# Minibinder design against a Mycobacteriales FHA protein

The target is a pSer/pThr/pTyr-binding forkhead-associated (FHA) protein from Mycobacteriales.

Target sequence: MANITADRELFDRMRAREGPDAERVEFPSFYPERRIPLDGNDFLIGKHSASQGLLPEIDLGTAPVDIGVSRSHARLHIDGDTVTVTDLGSTNGTSLNGSDDVIEPETAIPLRSGDRIHVGGWTTITVTRESA

Starting binder: SVKRTEYIFRLPAGGRVYEFVLFVRVEGDEVRYALKADRAYGLSAAEMRELEEFRRKVENYTANRIREIREQIARRRAQ

The predicted pose of the binder on its target:
């Protein structure tokens, strides 16, 4: 399962850093939690684009939009019990589990159940393994 | 294949948390959805107005999201 939330702690931390998009990002007032089953092998994390023909499985381009998220931001890959996240060269990077550092672009990083992926100004994706 | 997504909207009111859950199911080119809401009890007139305003936001979000999904399907079919 992937749970997508607006993360106030991440937002406050990102605002404190004054990154390239810090002054333009506002925390959303109306953002439902989204739950998506990870029942395939590849999940693009990004924003839909008609001009580029992009339809991400984890689409962060629906309102309210996190402007700090790249159109092709990161990818989840699932192979049996193994789950990895790969940053796809995003503008603002991808970080994990509250880290101040972003992961290396184009590098598959293995995840454990409960790991948190931080993208954009306030979006956190929590990846959990569900037992049958 | 079937793609399923749940959207969970929460409003604290009257000492409780009221949930609306939007279930969306996409199978091929077909979109089905259902919106389920907690029953409201014992709310003041002001609290009821707040809940109705929230319900309107949830319903508006739902209509917009379903429209976007149908548009994405239509673009995919046109390619």
């Amino acid at each position: 399962m992937a749970n997508i939330t607006a993360d106030r702690e991440l937002f406050d931390r990102m605002r404190a850093r004054e990154g390239p998009d810090a002054e333009r990002v506002e925390f959303p007032s109306f953002y439902p939690e989204r739950r998506i089953p990870l029942d395939g092998n590849d999940f693009l994390i990004g924003k839909h684009s008609a001009s580029q023909g992009l339809l991400p499985e984890i689409d962060l381009g629906t309102a309210p939009v996190d402007i700090g998220v790249s159109r092709s931001h990161a990818r989840l890959h699932i192979d049996g019990d193994t789950v990895t996240v790969t940053d796809l060269g995003s503008t603002n990077g991808t970080s994990l589990n509250g880290s101040d550092d972003v992961i290396e672009p184009e590098t598959a990083i293995p995840l454990r159940s409960g790991d948190r992926i931080h993208v954009g100004g306030w979006t956190t994706i929590t990846v959990t393994r569900e037992s049958a | 294949s079937v793609k399923r997504t749940e959207y969970i909207f929460r409003l604290p009111a009257g000492g409780r948390v009221y949930e609306f859950v939007l279930f969306v199911r996409v199978e091929g080119d077909e979109v089905r959805y259902a919106l389920k809401a907690d029953r409201a009890y014992g709310l003041s007139a002001a609290e009821m107005r707040e809940l109705e305003e929230f319900r309107r936001k949830v319903e508006n979000y739902t209509a917009n999201r379903i429209r976007e999904i149908r548009e994405q399907i239509a673009r995919r079919r046109a390619q």

Every structure and binding outcome here comes from prediction, not measurement.

## The binder strand and the target's F30–P37 stretch

R4E/Y61E is likely a large setback against the starting design, which remains the incumbent. Binder R4 only grazes the target, while helix residue Y61 rests against target F30 and P32. The mutant cannot be placed reliably. Trading an aromatic ring for a charge beside that nonpolar patch is a plausible cause, though R4E may contribute.

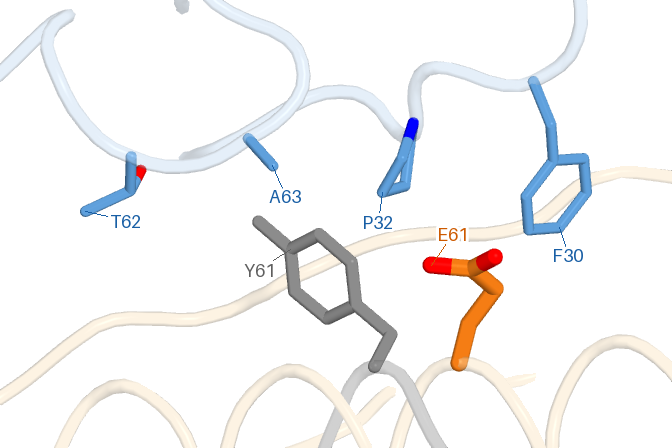
Y61E near target F30, P32 and T62, with the old side chain gray, the new one orange and target residues blue. Dashes in these pictures mark polar contacts in a single prediction; the text counts only contacts that most of the models share.

The binder with T5Q/E6W is a stronger predicted hit than the incumbent. On the binder strand, T5 leans on target R34, whereas Q5 hydrogen-bonds to it and reaches target I36. W6 gives up a salt bridge to target R35 but keeps the backbone hydrogen bond and lies across target R35 and P37. Broader packing may outweigh the lost charge pair. Both substitutions carry forward.

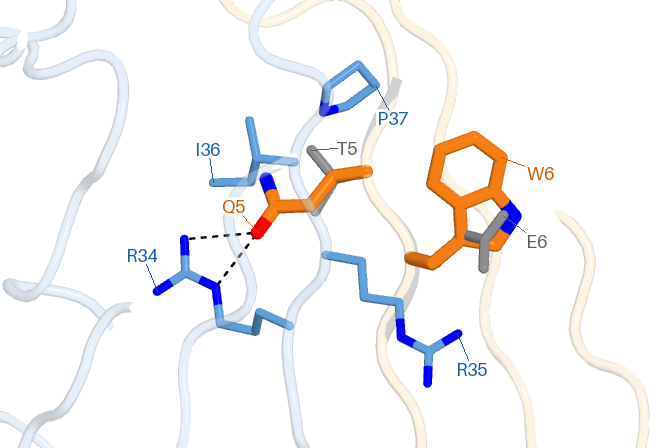
T5Q/E6W beside target R34, R35, I36 and P37.

Here's what F9Y/F54N does to this binder: it sharply lowers predicted affinity. Strand position 9 still meets target F30 and P32, but helix position 54 loses its hold on target F30, and binder Y61 leaves target P32. Thinner nonpolar cover over this patch may explain the drop.

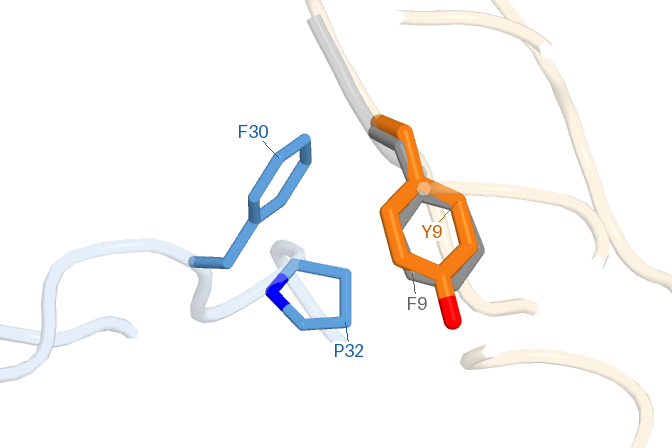
F9Y beside target F30 and P32.

Q5V/W6E is likely a setback. Binder V5 touches target R34 and I36 without glutamine's hydrogen bond. E6 recovers the salt bridge to target R35 but loses target P37. The charge pair apparently does not repay these losses, so Q5 and W6 stay.

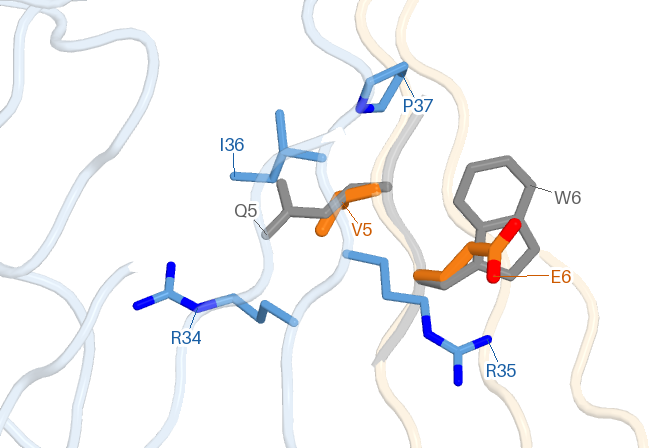
Q5V/W6E along target R34 through P37.

The binder with R4L/I8K is predicted to be a far weaker hit than the incumbent, and has no dependable bound arrangement. In the incumbent, loop residue R4 touches target P37, while I8 pairs backbones with target E33 and rests against target E33 and R35. Lysine may suit the strand less well and be repelled by that arginine.

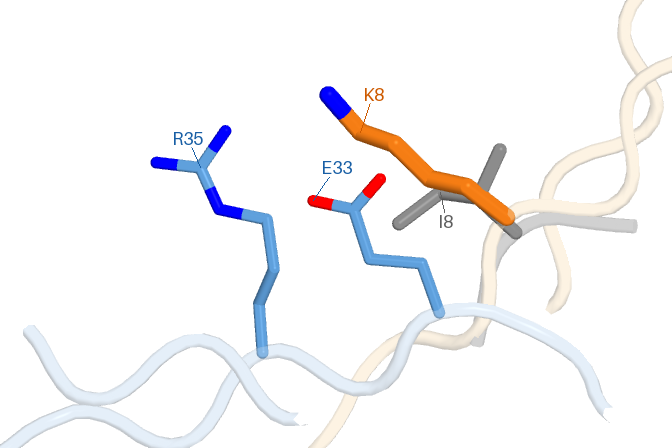
I8K beside target E33 and R35.

Y7T/R10I sharply lowers predicted affinity and leaves the binder's placement uncertain. Before substitution, strand residue Y7 lies against target P32 and R34, and binder R10 forms a salt bridge with target E33. Losing both ring and charge probably outweighs any relief from repulsion by target R35.

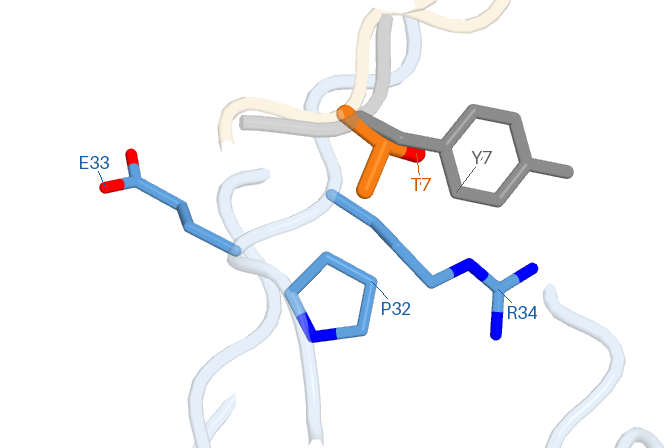
Y7T, laid onto the earlier design's pose, near target P32, E33 and R34.

Q5W/R65Q is likely a large setback. Binder W5 contacts target R34 and I36 but lacks the hydrogen bond, and binder V2 loses target I36 and E57. On the helix, Q65 trades contact with target T62 for a hydrogen bond to the target A63 backbone. Removing a positive charge near target R34 does not appear to compensate.

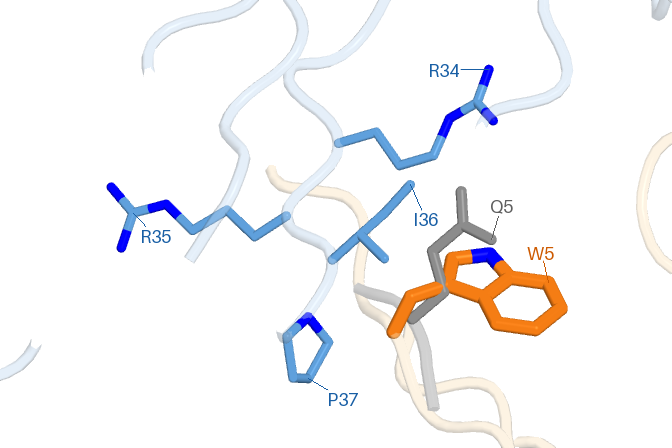
Q5W near target R34, R35, I36 and P37.

## The binder helix and the target's H48–A63 region

The binder with R4W/Q72I is a stronger predicted hit than the incumbent. Helix residue Q72 touches only target L55, whereas I72 nestles among target H48, A50, G53, L54 and L55. The binder shifts: its R65 gains a salt bridge to target D59, and its Q5 loses the hydrogen bond to target R34. W4 only skims the target, so nonpolar packing by I72 is the likelier cause, though neither substitution is tested alone. Both carry forward.

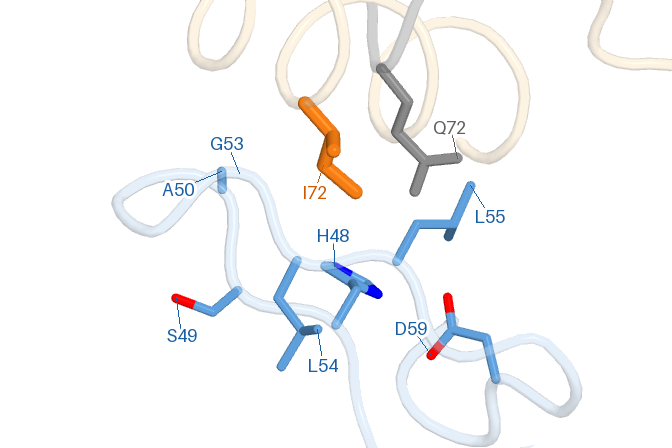
Q72I among target H48, A50, G53, L54 and L55.

Here's what V2P/F54M does: it leaves predicted affinity about the same. Binder loop position 2 brushes target D39 either way, and M54 keeps the contact with target F30. Methionine may supply nonpolar surface that the earlier asparagine lacks. Neither substitution is kept.

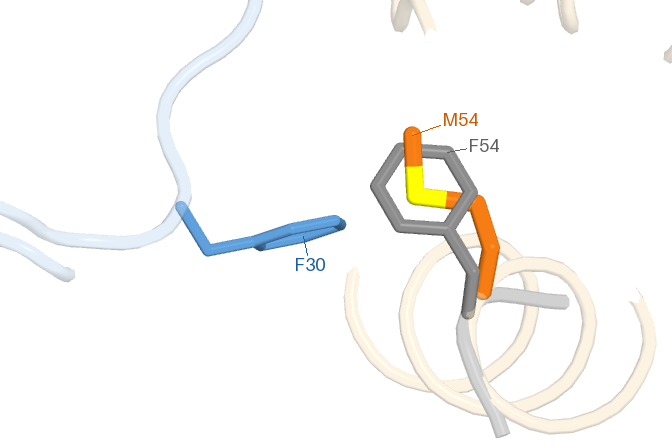
F54M beside target F30.

I72M/R75Q is likely a large setback. Binder M72 retains only target H48 and L55. Further along the helix, Q75 touches target A50 but loses arginine's hydrogen bond to the target S51 backbone. Branched isoleucine may fit this site better than flexible methionine, although the two effects cannot be separated.

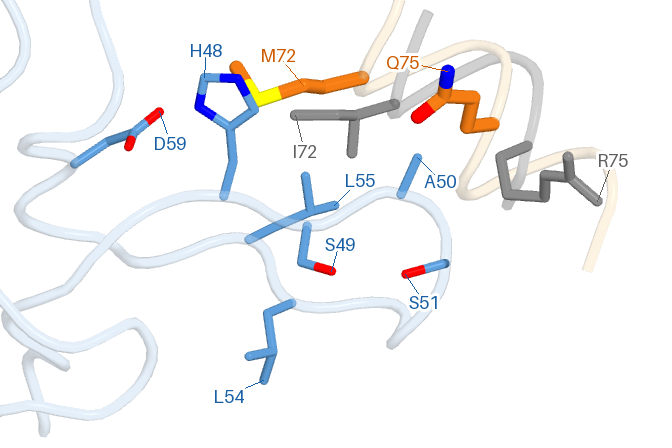
I72M/R75Q near target H48, A50, S51 and L55.

The binder with F9L/R65L is a far weaker predicted hit than the incumbent. Its L9 still reaches target F30 and P32, with a smaller, nonaromatic side chain. L65 touches target T62 but can neither hydrogen-bond to it nor form the salt bridge with target D59. Either substitution could be costly.

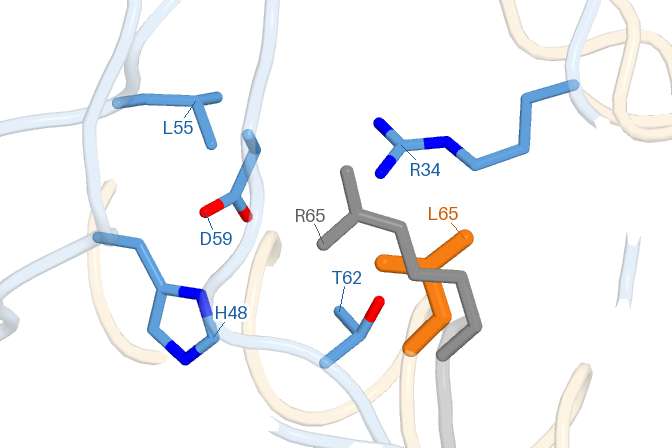
R65L near target R34, D59 and T62.

Y7H/R76N greatly reduces predicted affinity. Binder H7 keeps tyrosine's partners, target P32 and R34, while helix residue N76 trades a hydrogen bond to the target G53 backbone for contact with target L55. Binder R65 also loses its salt bridge, suggesting that the helix seats differently.

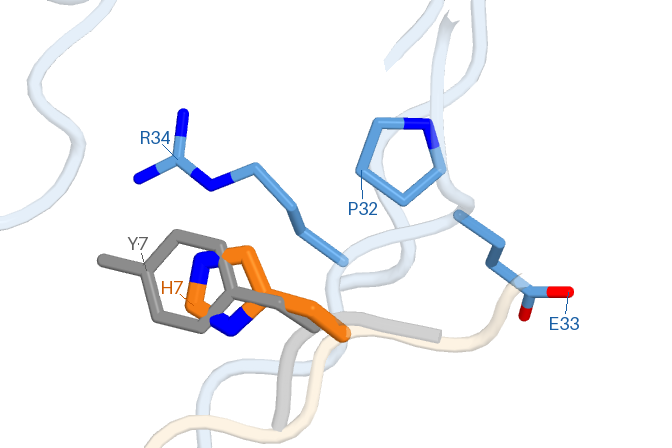
Y7H beside target P32, E33 and R34.

E68N/R76K is likely a setback. Helix residue N68 still touches target H48 and hydrogen-bonds to target T62, without placing a negative charge near target D59. K76 touches target G53 but no longer bonds to its backbone. That loss, shared with R76N, may matter more than keeping the charge.

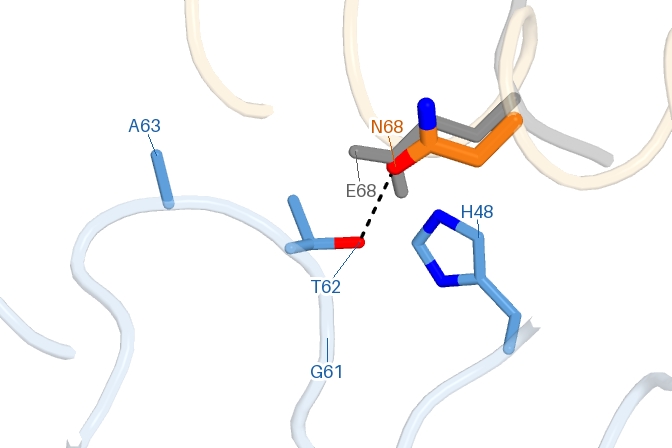
E68N near target H48, G61, T62 and A63.

## The target's F30/P32 patch and the interface edges

The binder with F9D/Y61I is predicted to be a far weaker hit than the incumbent, and cannot be docked with confidence. Both original rings cover target F30 and P32. Removing them, and setting a carboxylate beside nonpolar surface, probably undermines this patch.

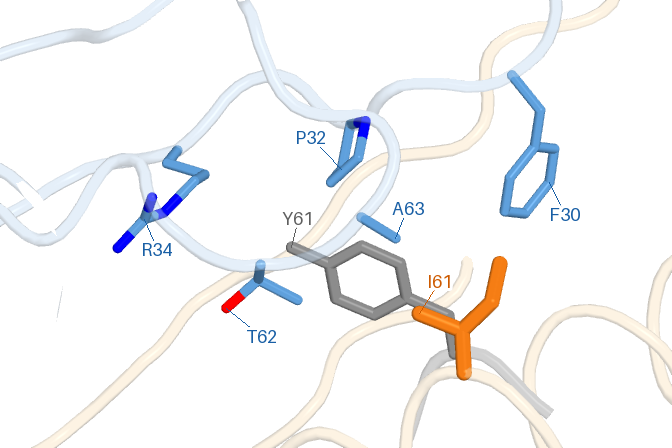
Y61I, laid onto the earlier design's pose, near target F30, P32 and T62.

Here's what I8V/R76W does to this binder: it lowers predicted affinity steeply. The shorter V8 keeps its backbone hydrogen bond with target E33 but stops packing against that residue. W76 spreads over target G53, L54 and L55 without arginine's hydrogen bond. The added surface apparently cannot offset these losses.

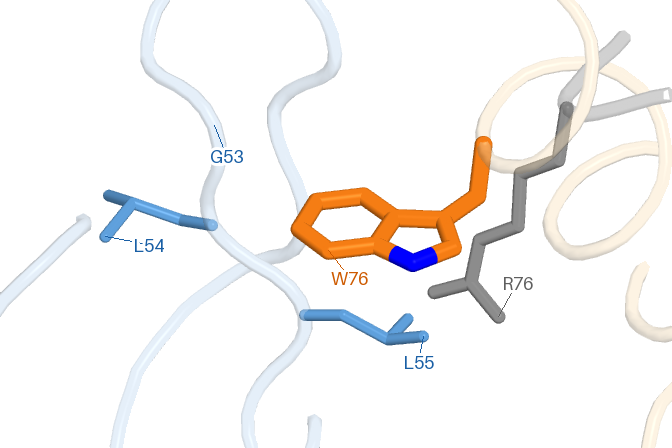
R76W near target G53, L54 and L55, with the old binder laid onto the new pose.

K3E/Y61I is likely a setback. Binder loop residue E3 gains a backbone hydrogen bond to target D39 but brings a like charge close to it. I61 holds target F30 while losing target P32 and T62, probably for lack of reach. The drop is milder than with F9D/Y61I, which suggests that F9D adds to the damage there.

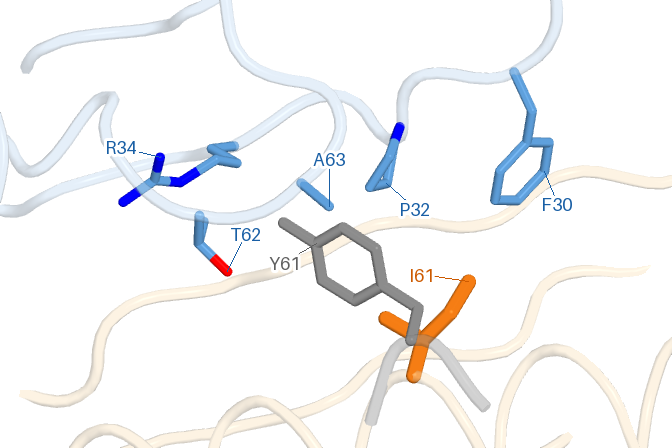
Y61I near target F30, P32 and T62.

The binder with F9H/R75N is a far weaker predicted hit than the incumbent. Its H9 still meets target F30 and P32, so the contacts show no cost there, though the ring is more polar. N75 bonds to the backbone of target A50 instead of S51, and binder Y61 and R65 loosen their hold on target T62, which may contribute.

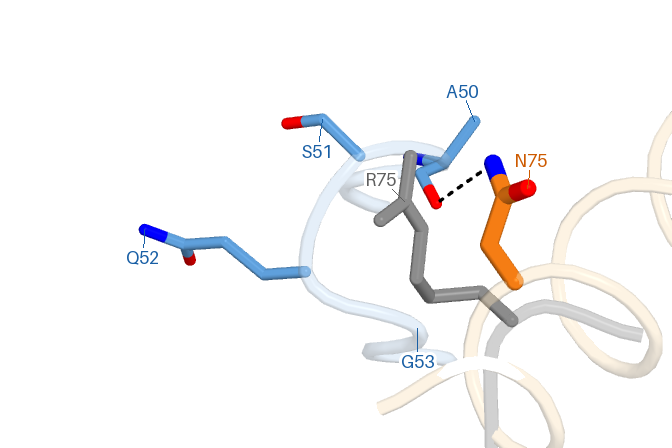
R75N beside target A50, S51, Q52 and G53.

## The whole interface

The best design carries R4W/T5Q/E6W/Q72I. Its interface is confidently modelled, and it is predicted to bind far better than the start.

Final binder: SVKWQWYIFRLPAGGRVYEFVLFVRVEGDEVRYALKADRAYGLSAAEMRELEEFRRKVENYTANRIREIREIIARRRAQ

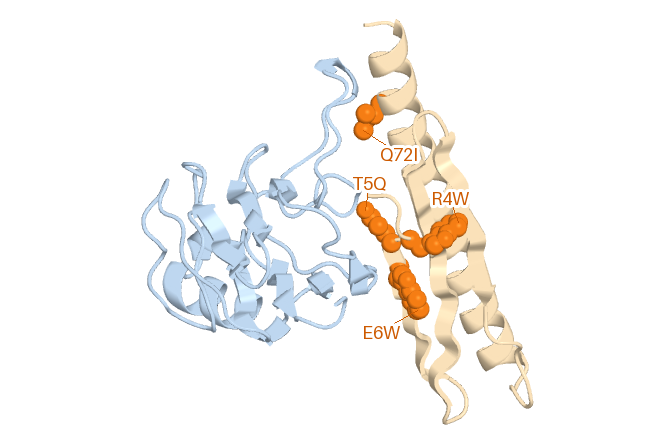
The final complex, with the target pale blue, the binder pale orange and side chains that differ from the start as orange spheres.

Because substitutions come in pairs, preferences at single positions are inferences. The predictions favor a binder strand whose positions 6 and 8 pair backbones with target R35 and E33. They favor glutamine at 5, broad rings at 6 and 7, isoleucine at 8, and arginine at 10 opposite target E33. Around target F30 and P32, they favor binder F9 and Y61, with nonpolar phenylalanine or methionine at 54.

On the binder helix, the predictions favor branched, nonpolar I72 against target H48–L55, R65 opposite target D59, and long arginines at 75 and 76 that reach the backbone of target S51 and G53. They disfavor polar or smaller side chains around target F30, lysine at binder position 8, and added bulk at 5 or 76 in place of a hydrogen-bonding side chain.